# Reading a nanobody interface around a tryptophan

A tryptophan in a short loop between helical stretches is the most distinctive residue of this site. The target is an RNA polymerase sigma-70 region 2 domain-containing protein from Sphingomonadaceae, possibly just one domain of it, and the binder is a nanobody. Every structure and binding effect here is computed, not measured.

Target sequence: MPAQSAQSALPPLPHLPQRLEVTARRFAAMPREDAESAIDLQVAVAIREWRVSDATFWQRVKFRSRMIRTATSHRSSTARKE

Starting nanobody: QVQLQESGGGLVQAGGSLRLSCTYSGQNFSTYMSGWFRQAPGKERETVATIFVIGGVIQYADAVKGRFTISRDNAKDTVYLEMNSLKPEDTAVYYCASRPIGNPPNEAQNWGQGTQVTVSS

This is the structural model for those sequences.
Amino acid sequence: MPAQSAQSALPPLPHLPQRLEVTARRFAAMPREDAESAIDLQVAVAIREWRVSDATFWQRVKFRSRMIRTATSHRSSTARKE
Amino acid sequence: QVQLQESGGGLVQAGGSLRLSCTYSGQNFSTYMSGWFRQAPGKERETVATIFVIGGVIQYADAVKGRFTISRDNAKDTVYLEMNSLKPEDTAVYYCASRPIGNPPNEAQNWGQGTQVTVSS
């Protein structure tokens, strides 16, 4: 059977939560300053181009990556308490 | 019927100031991105200032940085552009625009009617 193309439609809603989570986890694995500088550049480009969906995506990636970092740090701290 | 309504334009001498207002009709001012654009005769419309509510991000065109300030008053469904140190090059019709929550990628923007700003030498 031939490999299925990944070119199914890219509707914003059905794929956005999965894409957001994968992307945020990649950025959370980088040094925070490098990650947020790269994300902020993407936000700035999207705003300049008046692309509200892209700007929203990148800001939510930024905020989600911060949540992932905090949860990872909290989990490590909680494990040490025992 | 009523959409976005700009006001505050007029004739001012160079070095002067004006404050533009853009009021969204009704109380459904649920937009993620608002901005001011301008178009001078014979030129293409250009972005002047944009405010994006997620994270509070503001952008200005290089030509207006330090002179213009964009702000929002969500209680009044109004976006402002305070223009200081005006130059003849700022002469244009100024338009406000917004994008509401949940826009598809290719949807039309909401535009106002425009307000003329003329800066005399």

Numbering is sequential along each chain and follows no antibody scheme. Mutations are always in the nanobody. Each candidate is made from and compared with the reference, the best design so far, which is initially the starting nanobody.

## G35A

G35 in CDR1 only grazes target W50. Might G35A be expected to bind more poorly?

No; binding should be similar, so the mutation is not kept. A35 packs against W50, and binder I101 gains contact with target V52. There seems to be room for a methyl group, but little reward.

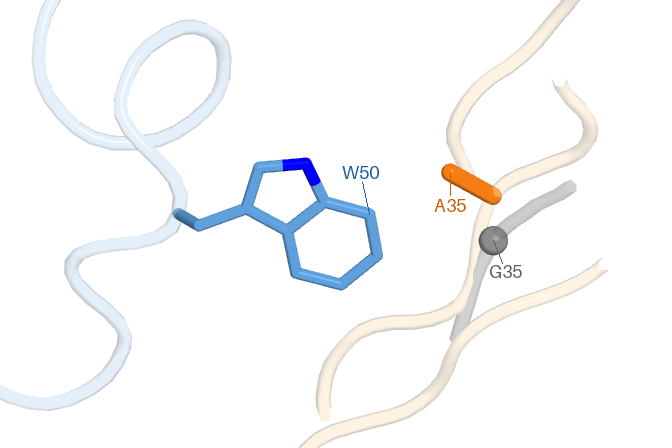
G35A beside target W50, with the old residue gray, the new one orange and the target blue. Only one of the repeated predictions is pictured each time, with dashes for its possible hydrogen bonds; the text follows the consensus of the predictions, so the two can differ.

## Y32D, A97W and Q109M

Y32 in CDR1 rests on target V52, while A97 and Q109 in CDR3 brush target W50. Does this trio improve or worsen predicted binding?

It worsens it greatly, leaving no reliable pose. Aspartate may suit the nonpolar valine poorly, or the added tryptophan may crowd W50, but the effects cannot be separated.

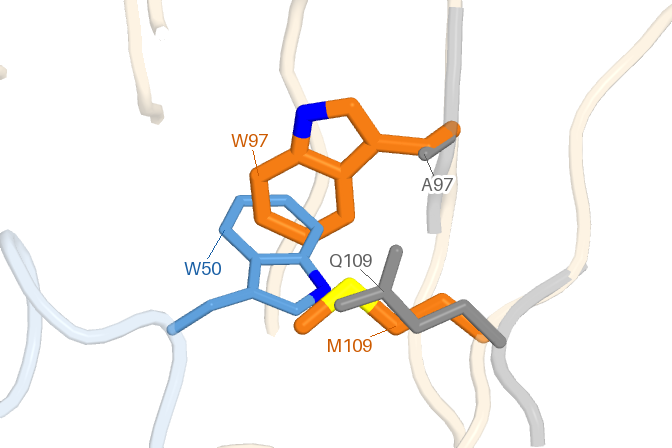
Q109M and A97W near target W50, overlaid on the reference pose.

## V57F

V57 in CDR2 packs against target V43 and I47. How would V57F change the modelled interaction?

It would weaken it, and the binder's placement becomes uncertain. Phenylalanine is also hydrophobic, so the likely problem is fitting its ring against the helix.

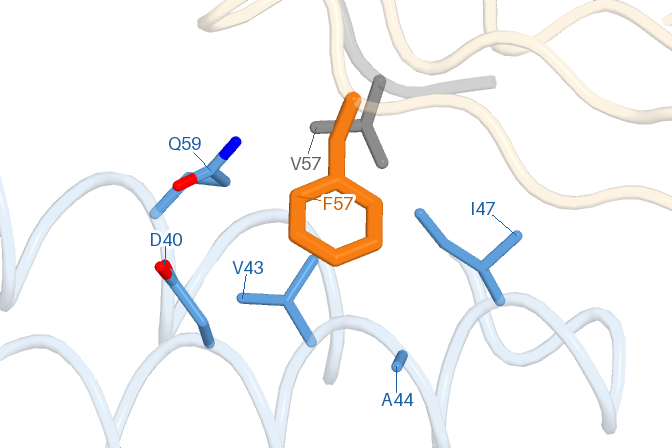
V57F with target D40, V43, A44, I47 and Q59.

## M33V and R99I

M33 in CDR1 contacts target I47, W50 and V52, and R99 in CDR3 lies against the latter two. In which direction do these mutations push predicted binding?

Sharply downward, with no dependable pose. Both shorter, branched replacements might fit this nonpolar patch badly, though either could be responsible.

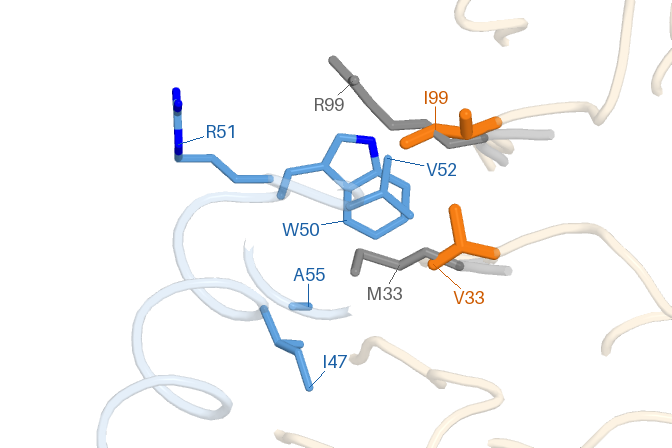
M33V and R99I near target I47, W50 and V52, overlaid on the reference pose.

## I54V, G55A and V57L

In CDR2, I54 packs on target T56 and Q59 and forms a backbone hydrogen bond with that glutamine. G55 skims target Q59 and F63, and V57 meets target V43 and I47. Might this candidate be expected to bind more poorly?

Yes, poorer binding is expected, and its position is unresolved. Even conservative mutations may together reshape a closely fitted loop.

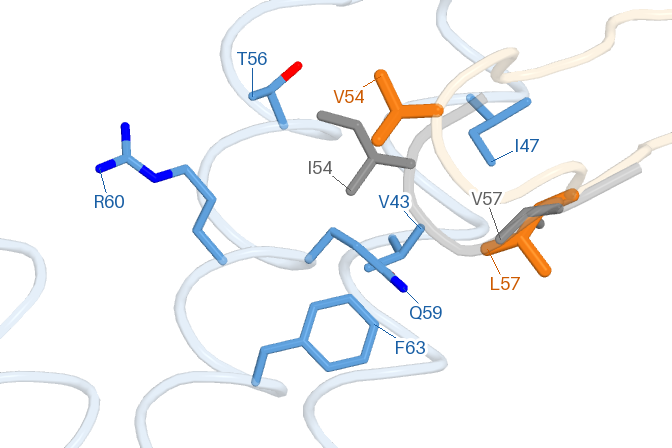
I54V and V57L with target V43, I47, T56, Q59 and F63.

## Y32Q and F52V

Y32 covers target V52, while F52 in CDR2 spans target I47, A55, T56 and Q59. Can you tell whether this pair improves or worsens computed binding?

It worsens it severely, and no convincing complex emerges. Losing both rings probably removes broad packing surfaces, although each one's share is unknown.

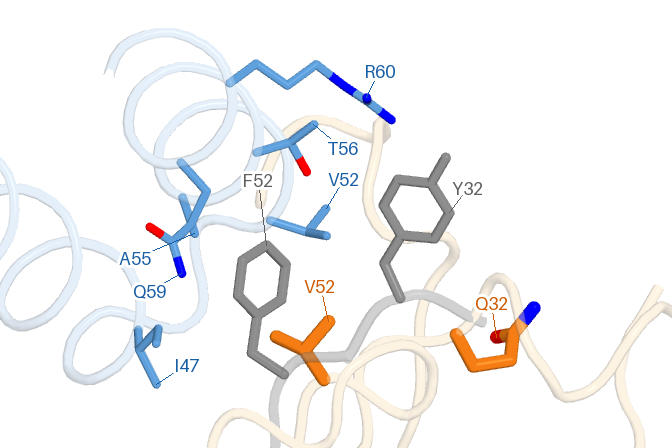
F52V and Y32Q near target I47, V52, A55, T56 and Q59, overlaid on the reference pose.

## I54V, V57A and N103T

I54 sits on target T56 and Q59, V57 sits on target V43 and I47, and N103 in CDR3 grazes target V52 and S53. How would these mutations change the predicted interaction?

They would weaken it, leaving the pose in doubt. Trimming both CDR2 side chains may open gaps, but N103T could also contribute.

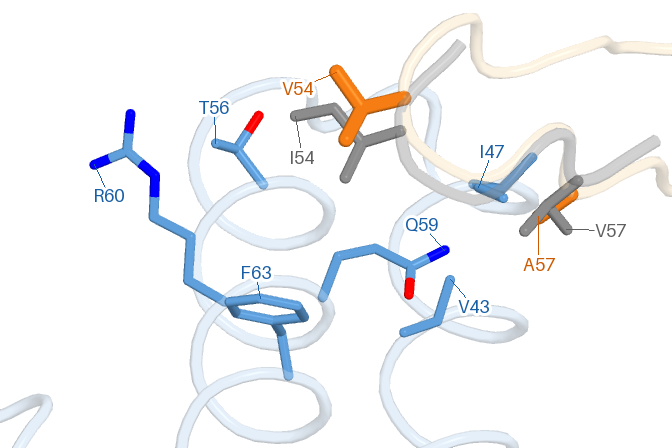
I54V and V57A with target V43, I47, T56 and Q59.

## M33I

M33 reaches target I47, W50 and V52. In which direction does M33I push modelled binding?

Downward, without a trustworthy pose. Like the valine tried earlier, isoleucine branches at the beta carbon, next to the backbone, where bulk may be awkward at this position.

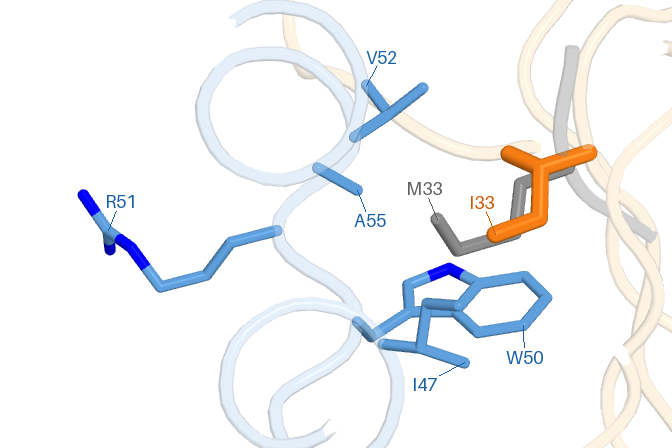
M33I near target I47, W50 and V52, overlaid on the reference pose.

## V57L

V57 leans on target V43 and I47. Might V57L on its own be expected to bind more poorly?

Yes, weaker binding is expected, and the binder finds no clear placement. Leucine and phenylalanine both fall short here, suggesting a preference for valine's compact shape.

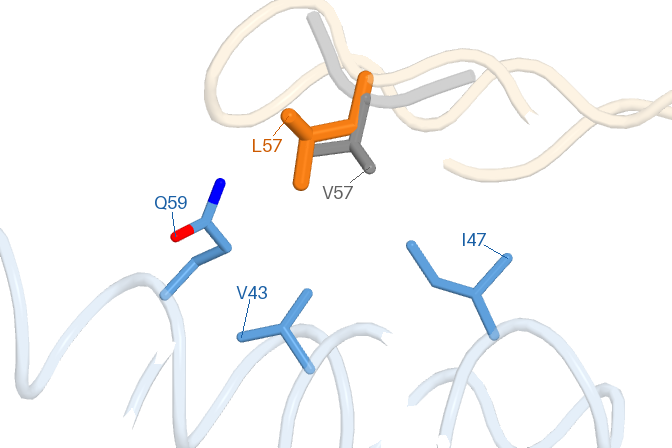
V57L with target V43, I47 and Q59.

## G35W and E107S

G35 lightly touches target W50, and E107 in CDR3 lightly touches target V52. Do these mutations improve or worsen predicted binding?

They worsen it greatly, with no credible pose. A space that accepts alanine may be too small for tryptophan, though E107S is not ruled out.

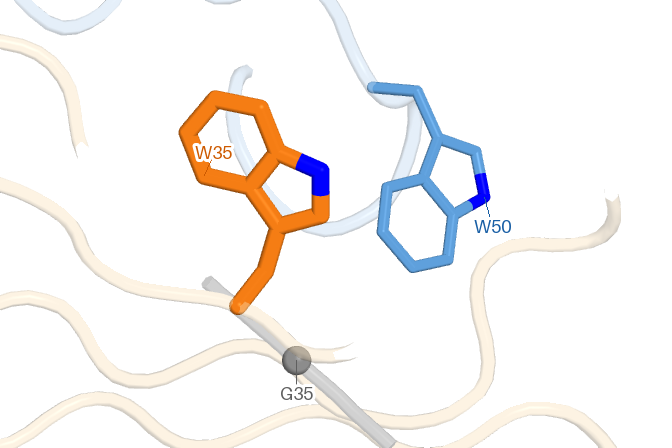
G35W beside target W50.

## M33L

M33 lies among target I47, W50 and V52. How would M33L change the computed interaction?

It would strengthen it, and this candidate becomes the reference. L33 keeps the same partners. Leucine is less flexible than methionine and branches farther out than isoleucine or valine, so it may fill the patch without crowding near the backbone.

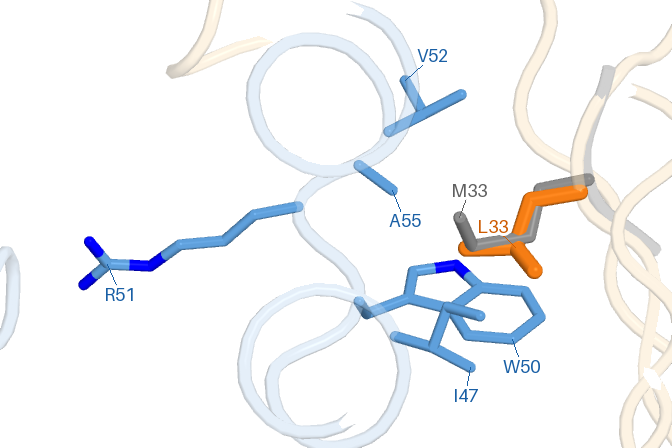
M33L with target I47, W50, R51, V52 and A55.

## R99A and N106R

R99 packs against target W50 and V52, while N106 in CDR3 has no lasting target contact. In which direction does this pair push predicted binding?

Steeply downward, and the pose is unreliable. Lost arginine contacts could matter, as could a new charge that disturbs CDR3; this candidate cannot distinguish them.

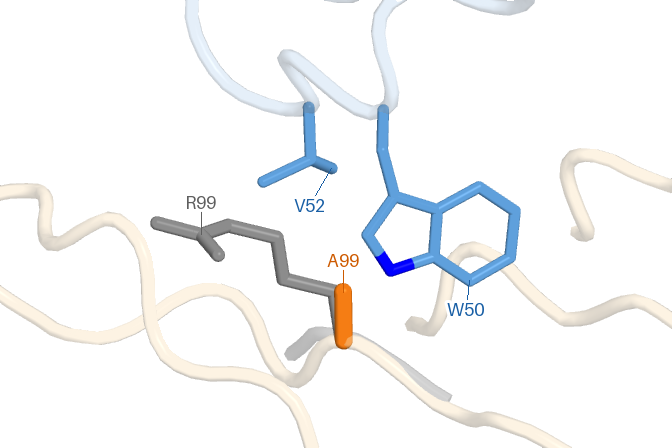
R99A near target W50 and V52, overlaid on the reference pose.

## G102Y

G102 in CDR3 makes no consistent contact with the target. Might G102Y be expected to bind more poorly?

Yes, much poorer binding is expected, with no settled pose. The contacts offer no explanation, though replacing a flexible glycine may alter the loop's shape.

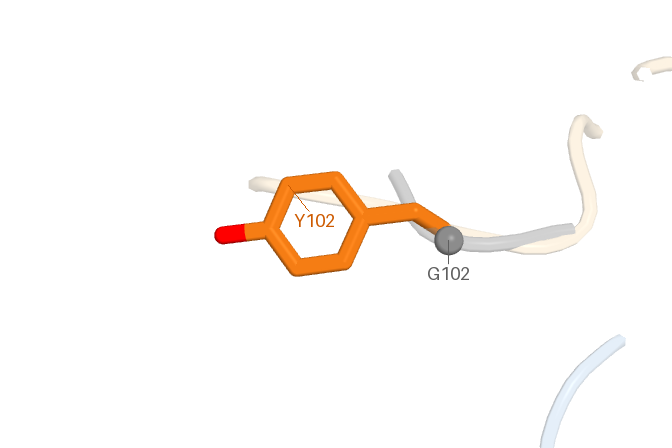
G102Y overlaid on the reference pose, with no target residue close enough to draw.

## G102Y and A108P

Neither G102 nor A108, both in CDR3, steadily touches the target. Can you tell whether mutating them together improves or worsens modelled binding?

It improves it, and both mutations enter the reference. Neither new residue makes steady contact, so the effect is probably indirect. Adding A108P reverses the result of G102Y alone, perhaps because proline restricts the loop to a suitable shape. A108P is not tested by itself.

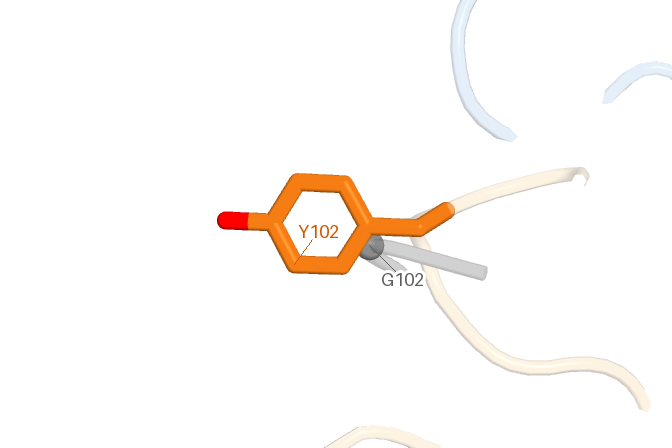
G102Y, with no target residue near enough to be shown.

## V57I, P100S and N106R

V57 now packs on target I47. In CDR3, P100 brushes target V52 and N106 has no stable partner. How would these mutations change the predicted interaction?

They would weaken it drastically, leaving the complex ill defined. Extra bulk at 57, a loosened backbone at 100 and the arginine at 106 are all plausible causes.

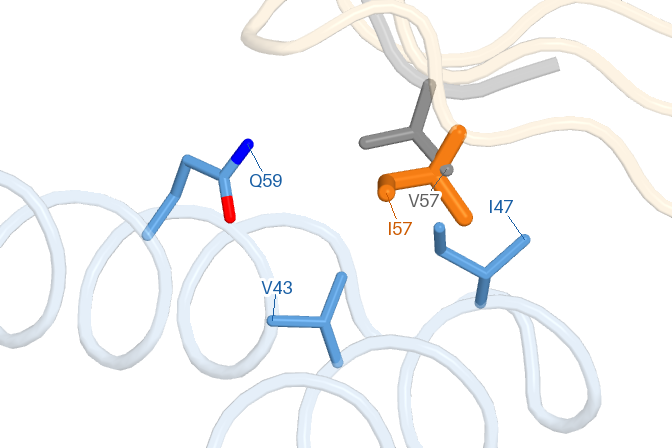
V57I with target V43, I47 and Q59.

## F52L, G55R and I101V

F52 contacts target I47, A55, T56 and Q59, G55 skims target Q59 and F63, and I101 in CDR3 rests on target T56. In which direction does this trio push computed binding?

Far downward, with no believable pose. Leucine may cover less than the ring does, and arginine may be repelled by nearby target K62 and R66, but no mutation is isolated.

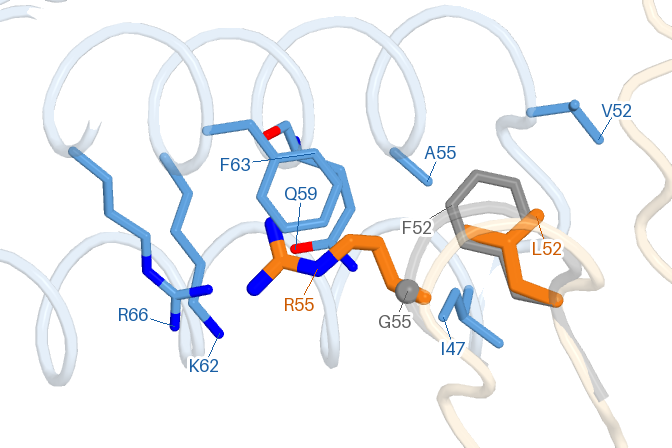
F52L and G55R near target I47, Q59, K62, F63 and R66, overlaid on the reference pose.

## G35S and S98R

G35 and the CDR3 residue S98 each make only glancing contact with target W50. Might this candidate be expected to bind more poorly?

Yes, far poorer binding is expected, and its placement is unclear. A hydroxyl or a long, charged side chain may be hard to accommodate beside the tryptophan.

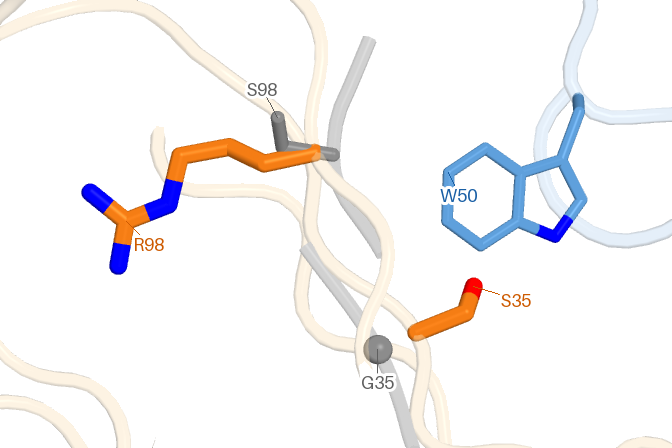
G35S and S98R near target W50, overlaid on the reference pose.

## R99A, I101M and N103S

R99 packs on target W50 and V52 and hydrogen-bonds to the W50 backbone. I101 rests on target T56, and N103 has no steady contact. Do these mutations improve or worsen predicted binding?

They improve it greatly, and all three are kept. A99 still packs on W50 but gives up the hydrogen bond and V52. M101 retains T56 and forms a backbone-to-backbone hydrogen bond with target S53, while S103 grazes V52.

Elsewhere in CDR3, P105 meets target R51, P108 meets W50, and the N106 backbone bonds to that of target E49, while Q109 leaves W50. The loop seems to settle into a new fit, perhaps helped by the smaller residue at 99. No single mutation can take the credit, and R99A fares badly in its earlier pairing with N106R.

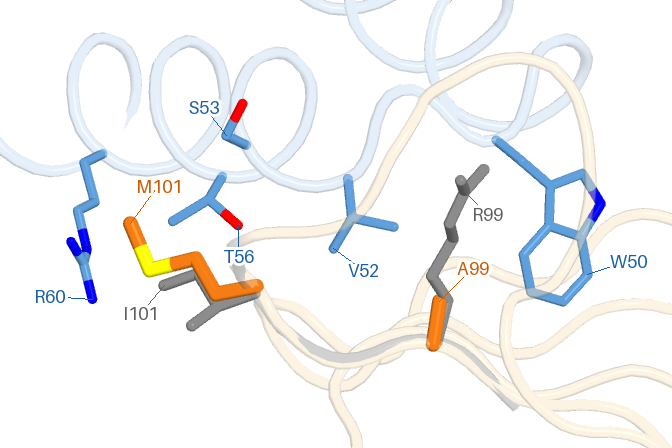
I101M and R99A with target W50, V52, S53, T56 and R60.

## What this target wants from a binder

This last candidate is the best overall, carrying M33L, R99A, I101M, G102Y, N103S and A108P. Its interface is confidently modelled, and it is predicted to bind far better than the start.

Final nanobody: QVQLQESGGGLVQAGGSLRLSCTYSGQNFSTYLSGWFRQAPGKERETVATIFVIGGVIQYADAVKGRFTISRDNAKDTVYLEMNSLKPEDTAVYYCASAPMYSPPNEPQNWGQGTQVTVSS

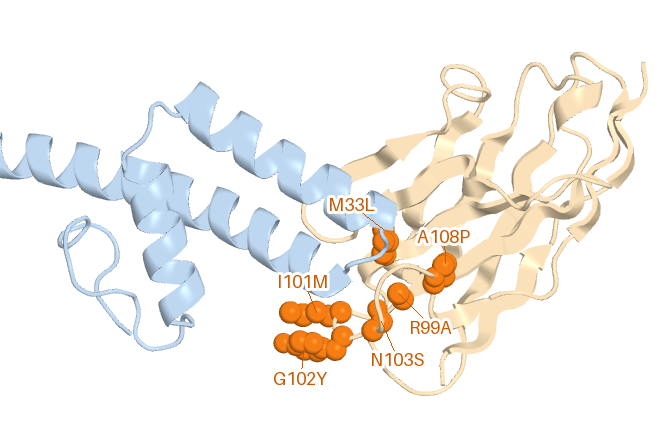
The final complex, with the target pale blue, the binder pale orange and the mutated side chains as orange spheres.

The predictions favor a close, largely nonpolar fit around target I47, W50 and V52. Leucine at binder position 33 touches all three. Binder F37, T50, A99 and P108 also surround the tryptophan, and Y32 covers the valine.

In CDR2, they favor keeping aromatic F52 against target I47, A55, T56 and Q59, and compact V57 against I47. Binder I54 packs on target Q59 and F63, while the binder's own Q59 hydrogen-bonds to the backbone of target A44.

In CDR3, they favor A99, M101 and S103 as a set, and Y102 accompanied by P108. This loop makes backbone hydrogen bonds to target E49 and S53, with Y102 now packing on S53.

The predictions argue against beta-branched residues at 33 and larger ones at 57. Less certainly, since these mutations come only in combinations, they discourage removing the rings at 32 and 52, placing bulk at 35, 97 or 98, and introducing arginine at 55 or 106.